# Tuning a minibinder against a DUF4402 protein

The binder covers a strand-rich surface of a bacterial DUF4402 domain-containing protein, where exposed backbone runs alongside hydrophobic side chains. This 66-residue minibinder lays its long second strand between target strands, with its loops and fourth strand making further contacts.

Target: MSNKDKAETAPQNKKGKFNKAVIRLSALTVMSLASPAMAQSIACPQPLNFGDVITCGSAGTITITPNGGRSTTGCLSTASAPFSNGRCIITQSFPLRPIQITVSSPAAMTNGTSSMSVNNFNIITAAGGTSTTVTAPFVDVPIGASLNVGNPQASGLYNGTFTINAVLQ

Starting binder: MSTITRERGTITLTATEPISAEILPPFDPRSRRERARMARYLRRNGYRDVSVRLLPSGRAEVIARR

Here is the predicted structure of the unmutated complex.
């Protein structure tokens, strides 16, 4: 049983024609660590996905907000493929401890030969910062960041990782 | 992937999670030839329902599904 309020931040279609079958809130199985309700856990049911990006001959930035919006600078544009903010969920049992939450920054992405940086990580619970302390049994952590796209930038699929730490003090 | 570490009464929960993006080739949206080239690229790479058109604003609208 949980009295937790859970803010769900789903990817949203910024253009109606653009988003027919692309935002699939497929049943992402929440990977709860299947302990009795008194255990501590962290799970991230939603990945940080910038989607498909089209370059334009100058460098630019793509930003995903923790609320699931996506924007670009300069002449960069995006295709209709899915995108999402990150989302992690931290739970703890009583008695409650203060939880220090930290998201790593910066991160790097690679397609095997070229790289891009990801910075400006921000989490809603940190009022735009990368670190905060919260005392609650259930903490929903929506995560945004900015991807820096160079010029030239090699095409292809880029992958990287981010790390979130929750220290129950 | 997540881990749990316990040390001196402190519990640390760590998750390392993916970040993904795909970079598509550049093109000039005002060039019909280049819009057609982008559409062919997307179809070749497994995208369906591909449309690349010039918007009145001068930006491109790219529709593609995988």

All structures and outcomes here are model predictions, untested by experiment. Each round edits the best design so far, the incumbent, and is judged against it.

## The long strand and the loop beyond it

Problem: Would you expect A to V at position 21, with E to K at position 22, to help the binder engage the target?

Solution: Yes, it is predicted to help, and this variant becomes the incumbent. Binder A21 offers only a backbone hydrogen bond to target Y158; valine keeps it and nestles against target F50, V53, M109, L147 and Y158. Lysine removes the like-charge pairing with target D52, though it loses contact with target L157. Either filled space or relieved repulsion could explain the gain.

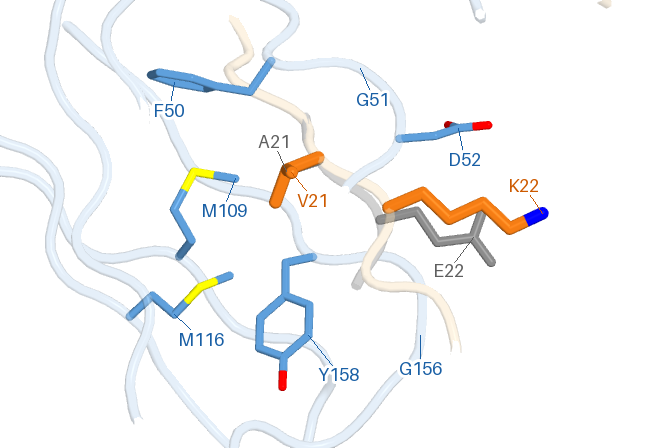
A to V at position 21 and E to K at position 22 near target F50, D52 and Y158, with old side chains gray, new ones orange and target residues blue. Throughout, dashed lines are the polar contacts of just the one model drawn; the text counts only contacts that most of the models share.

Problem: Evaluate I to N at position 11 with L to T at position 13: better, worse or equivalent?

Solution: Equivalent, as modelled, so the incumbent stays. These long-strand positions keep their backbone bonds to target L168 and A166. Contacts with target R97 and S41 disappear, while both new residues hydrogen-bond to target Q40, perhaps compensating.

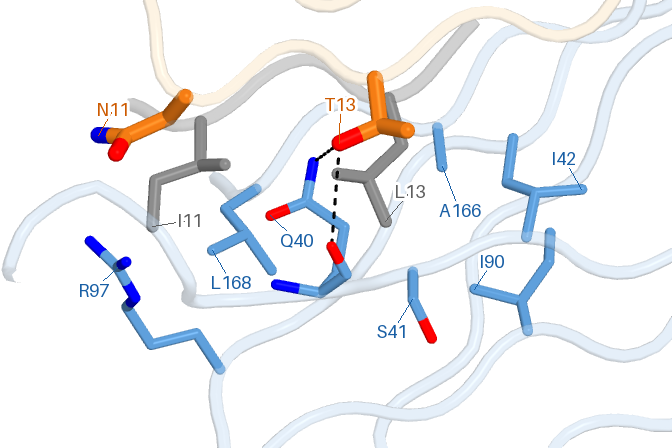
I to N at position 11 and L to T at position 13, near target Q40, I42 and L168.

Problem: Does the variant with I to V at position 11 and I to L at position 19 hold the target more tightly?

Solution: Seemingly not; its predicted grip stays similar, and neither edit is kept. The shorter valine no longer reaches target Q40 or R97. Leucine, in a hydrophobic pocket midway along the strand, trades target F50 for V118. Backbone pairing survives at both positions, which may matter more.

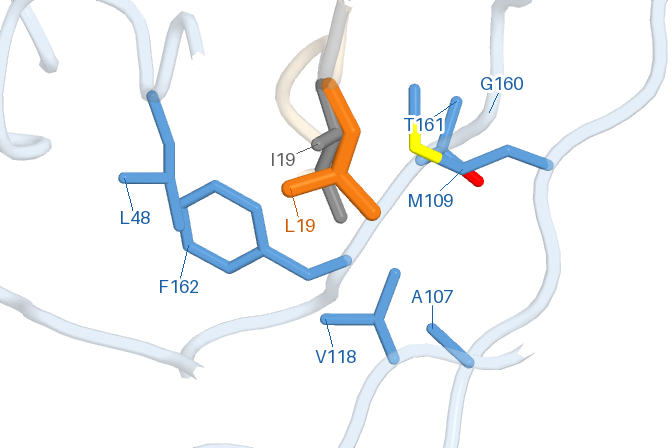
I to L at position 19, among target L48, M109, V118 and F162.

Problem: Is the variant with A to S at position 15 and F to M at position 27 a stronger binder than the incumbent?

Solution: Yes, it is computed to be stronger, and both edits carry forward. Serine, like alanine, touches target I42 and pairs with target I164. In the following loop, methionine retains phenylalanine's contact with target I54 and adds a backbone bond to target T55, while binder P29 meets target C56. Binder T16 loses its hydrogen bond to target T163. A better-seated loop is plausible, but neither edit is tested alone.

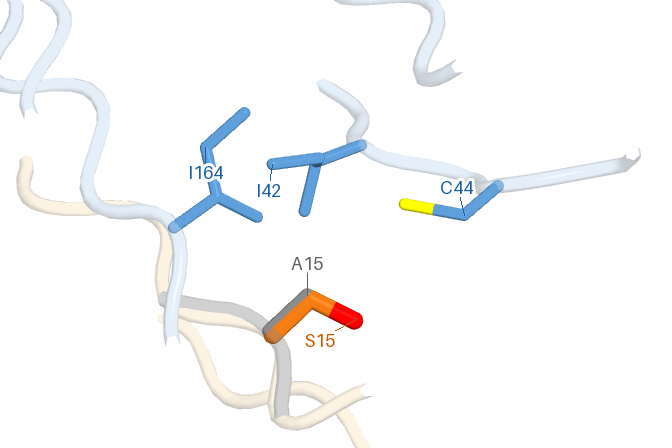
A to S at position 15, beside target I42, C44 and I164.

## The long strand and the C-terminal region

Problem: Would you expect S to E at position 20, with A to S at position 64, to help engagement?

Solution: No, it is expected to hinder it, and the incumbent stands. Glutamate rests against target N49 without serine's hydrogen bond. Near the binder's C terminus, position 64 keeps a bond to target S80 but loses its backbone pairing with target S80 and A81. The salt bridge from binder R66 to target D52 also breaks, so a loosened tail may contribute.

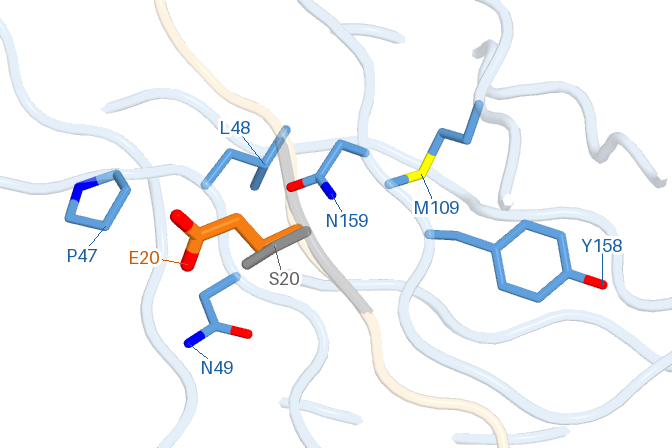
S to E at position 20, near target L48, N49 and Y158.

Problem: Evaluate V to T at position 21 with A to E at position 60: better, worse or equivalent?

Solution: A far worse binder in the prediction, and it is dropped. Threonine hydrogen-bonds to the backbone of target G51 but loses valine's packing against target F50, V53 and Y158; a hydroxyl probably suits this oily pocket poorly. On the fourth strand, binder A60's backbone bond to target S77 vanishes, and glutamate finds no lasting partner. Both edits may contribute.

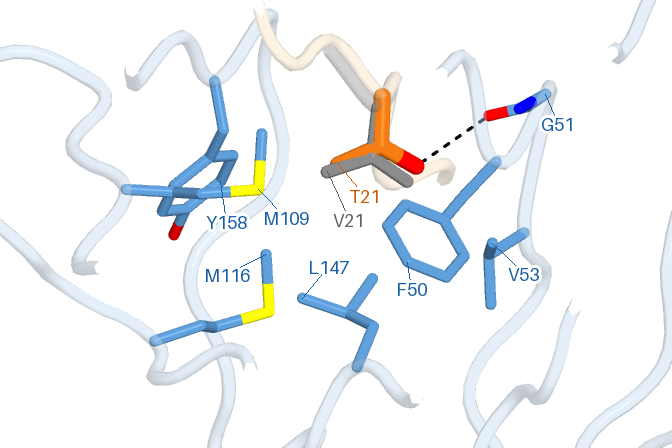
V to T at position 21, among target F50, G51, V53 and Y158.

Problem: Does the variant with S to E at position 15 and A to K at position 60 hold on more tightly?

Solution: Seemingly not; its modelled grip loosens, so the incumbent remains. Glutamate keeps serine's contacts and adds packing against target I164, though it brings a charge to hydrophobic neighbors. Lysine at position 60 forfeits the bond to target S77, and binder V62 leaves target I54. Both charges lose that bond, suggesting that size matters at position 60.

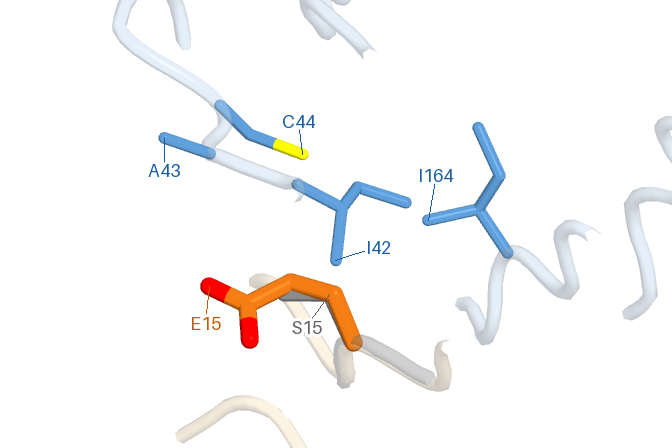
S to E at position 15, beside target I42, C44 and I164.

Problem: Is the variant with L to P at position 13 and P to S at position 29 stronger than the incumbent?

Solution: No, it is predicted to be much weaker and is discarded. The incumbent's L13 pairs with the backbone of target A166, and its P29 touches target C56. The variant cannot be placed reliably, so its contacts are unknown. Proline lacks an amide hydrogen and could well disrupt strand pairing.

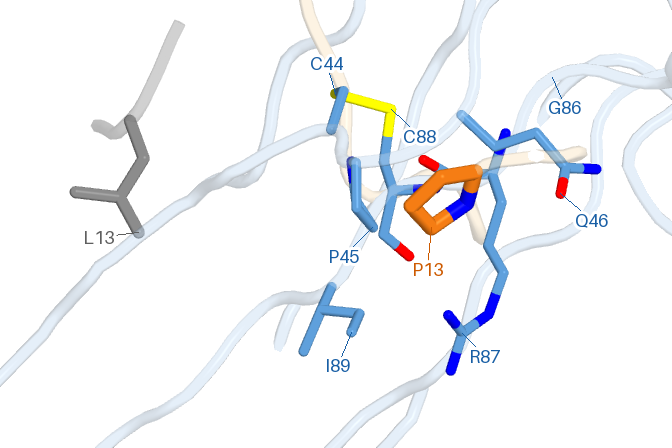
L to P at position 13, with the variant overlaid on the earlier pose and target C44, P45, Q46 and R87 drawn.

## The long strand and the strands around it

Problem: Would you expect S to N at position 2, with I to M at position 19, to help engagement?

Solution: No, predicted engagement seems unaffected, and the incumbent is retained. On the first strand, binder S2 only grazes target I42, whereas asparagine hydrogen-bonds to its backbone. Methionine, like leucine earlier, exchanges target F50 for V118. The pocket appears to accept aliphatic chains of similar size.

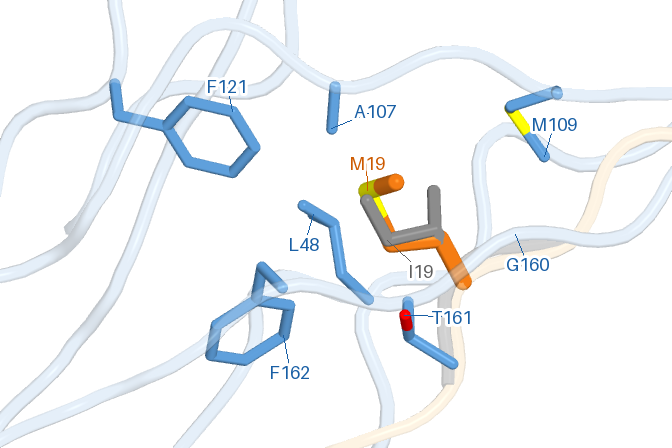
I to M at position 19, among target L48, M109, F121 and F162.

Problem: Evaluate I to V at position 11 with S to N at position 20: better, worse or equivalent?

Solution: Computed as equivalent, so nothing carries forward. Valine still touches target Q40 but not R97. Asparagine preserves the backbone bonds to target L48 and F50 while losing serine's hydrogen bond to target N49. That bond looks dispensable, so its loss alone is unlikely to explain the earlier result with glutamate.

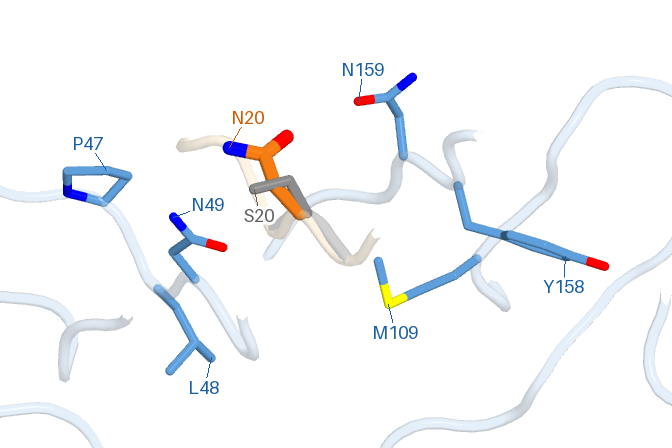
S to N at position 20, near target L48, N49 and Y158.

Problem: Does the variant with L to P at position 13 and R to Q at position 59 hold on more tightly?

Solution: Seemingly not; its predicted grip loosens greatly, and it is set aside. The incumbent's R59, on the fourth strand, hydrogen-bonds to target T72 and the backbone of target G74 and L76. Again no trustworthy binding arrangement emerges. Proline is the shared suspect, especially since threonine at position 13 preserves strand pairing.

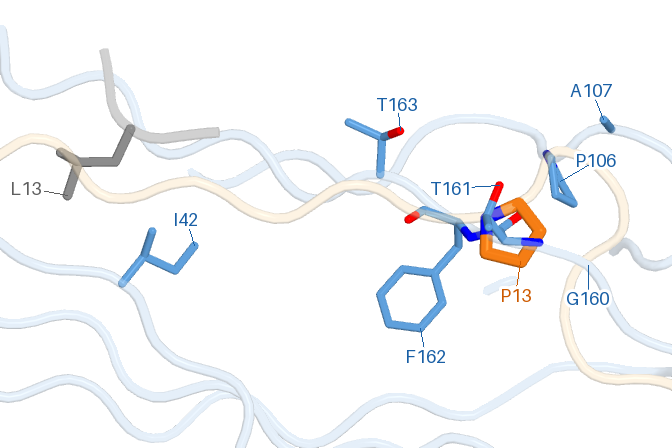
L to P at position 13, with the variant overlaid on the earlier pose and target I42, T161, F162 and T163 drawn.

Problem: Is the variant with T to V at position 10 and K to L at position 22 stronger than the incumbent?

Solution: Yes, it is modelled as stronger and becomes the incumbent. Valine, like threonine, only brushes the target near R97 and L168. Leucine keeps lysine's backbone bonds and contact with target D52, and also lies against target G156 and L157. That added packing may explain the gain, although valine's preference for strands could help too.

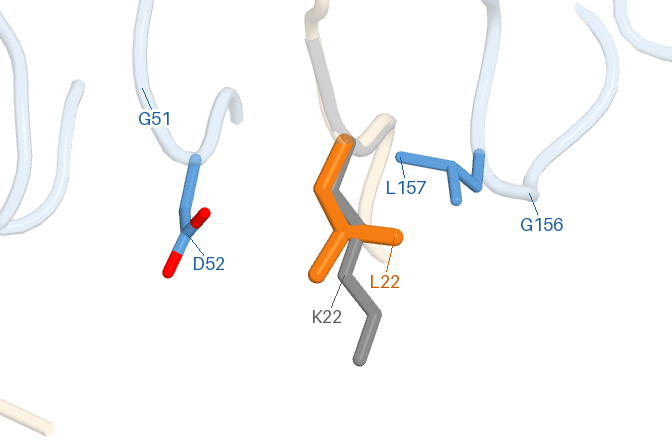
K to L at position 22, beside target G51, D52, G156 and L157.

## The central pairing and its flanks

Problem: Would you expect E to R at position 17, with R to V at position 66, to help engagement?

Solution: No, it should hinder engagement according to the model; neither edit stays. Mid-strand, arginine reproduces glutamate's contacts with target C44 and F162. At the C terminus, valine gives up the salt bridge to target D52 and contact with target P82, and binder A64's backbone pairing slips. The tail seems the likelier cause.

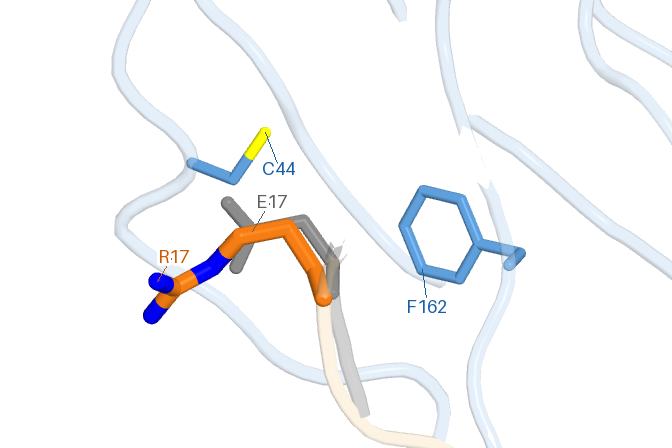
E to R at position 17, beside target C44 and F162.

Problem: Evaluate S to R at position 20 with L to M at position 24: better, worse or equivalent?

Solution: A worse binder by prediction, so the incumbent holds. Arginine keeps a hydrogen bond to target N49 and reaches target L157; methionine, in the loop, adds packing against target V53. These local gains do not explain the result. Farther away, binder P29 leaves target C56 and binder R66 leaves target P82.

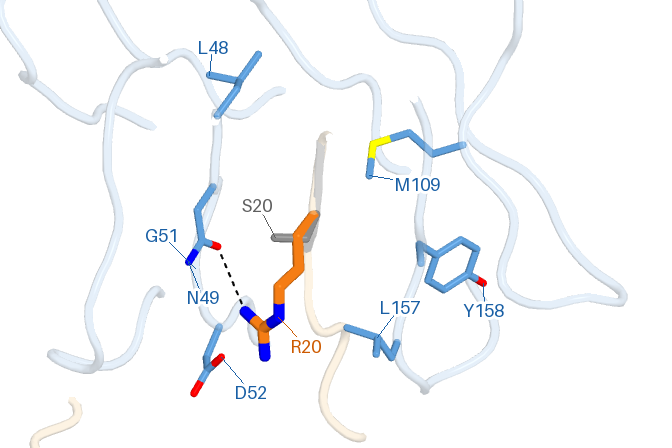
S to R at position 20, near target N49, D52 and L157.

Problem: Does the variant with S to L at position 2 and I to F at position 19 hold on more tightly?

Solution: Seemingly not; its computed grip loosens, and it is dropped. Leucine settles against target S41 and I42. Phenylalanine keeps isoleucine's contacts and extends to target P106 and V118, while binder S20 loses its bond to target N49. The ring may crowd a pocket that tolerates leucine and methionine, though position 2 could also be responsible.

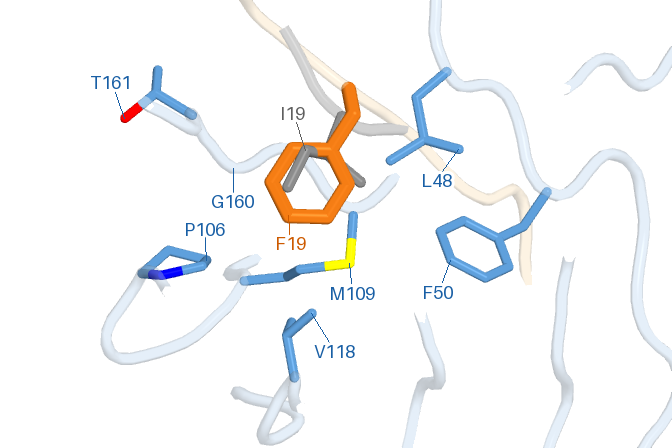
I to F at position 19, among target F50, P106, M109 and V118.

Problem: Is the variant with E to D at position 17 and A to L at position 60 stronger than the incumbent?

Solution: No, it is predicted to be weaker and is not kept. Aspartate retains glutamate's contacts with target C44 and F162. Leucine touches target S77 but loses alanine's backbone bond to it, as both charged replacements do. This hints that position 60 needs to stay small.

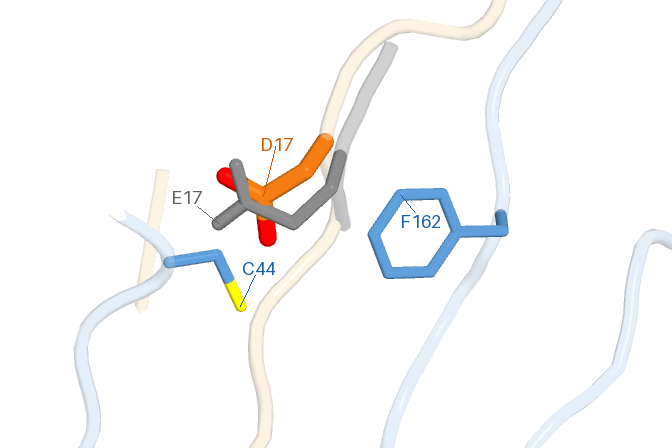
E to D at position 17, beside target C44 and F162.

## What the target wants

The best design comes from round 12 and is predicted to bind far better than the start. It carries V10, S15, V21, L22 and M27.

Final binder: MSTITRERGVITLTSTEPISVLILPPMDPRSRRERARMARYLRRNGYRDVSVRLLPSGRAEVIARR

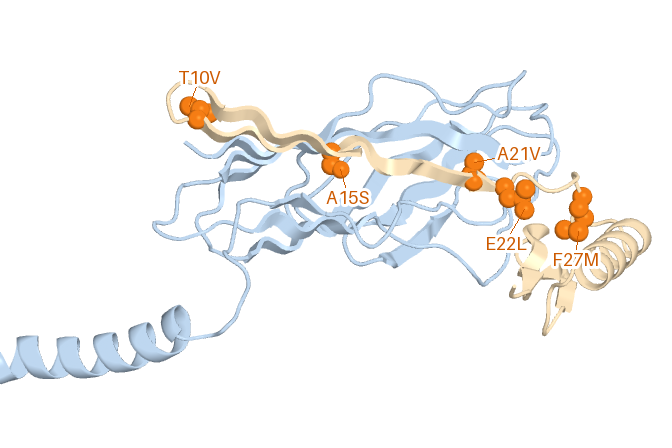
The final complex, with the target pale blue, the binder pale orange and side chains that differ from the start as orange spheres.

The predictions favor an unbroken binder strand whose backbone pairs with target residues from L168 to G156 on one side and L48 to V53 on the other. Along it they favor a medium aliphatic side chain at position 19, valine in the hydrophobic pocket at 21, and leucine at 22 against target L157. Binder positions 11 and 13 accept some smaller or polar residues.

Beyond the strand, they favor binder M27 beside target I54 and T55, a small residue at position 60, and binder R66 bridging to target D52. They disfavor proline at binder position 13 and, more tentatively, a polar residue at 21, an aromatic ring at 19, long charged side chains at 20 and an acid at 22. Because every edit comes with a partner, these individual preferences remain inferences.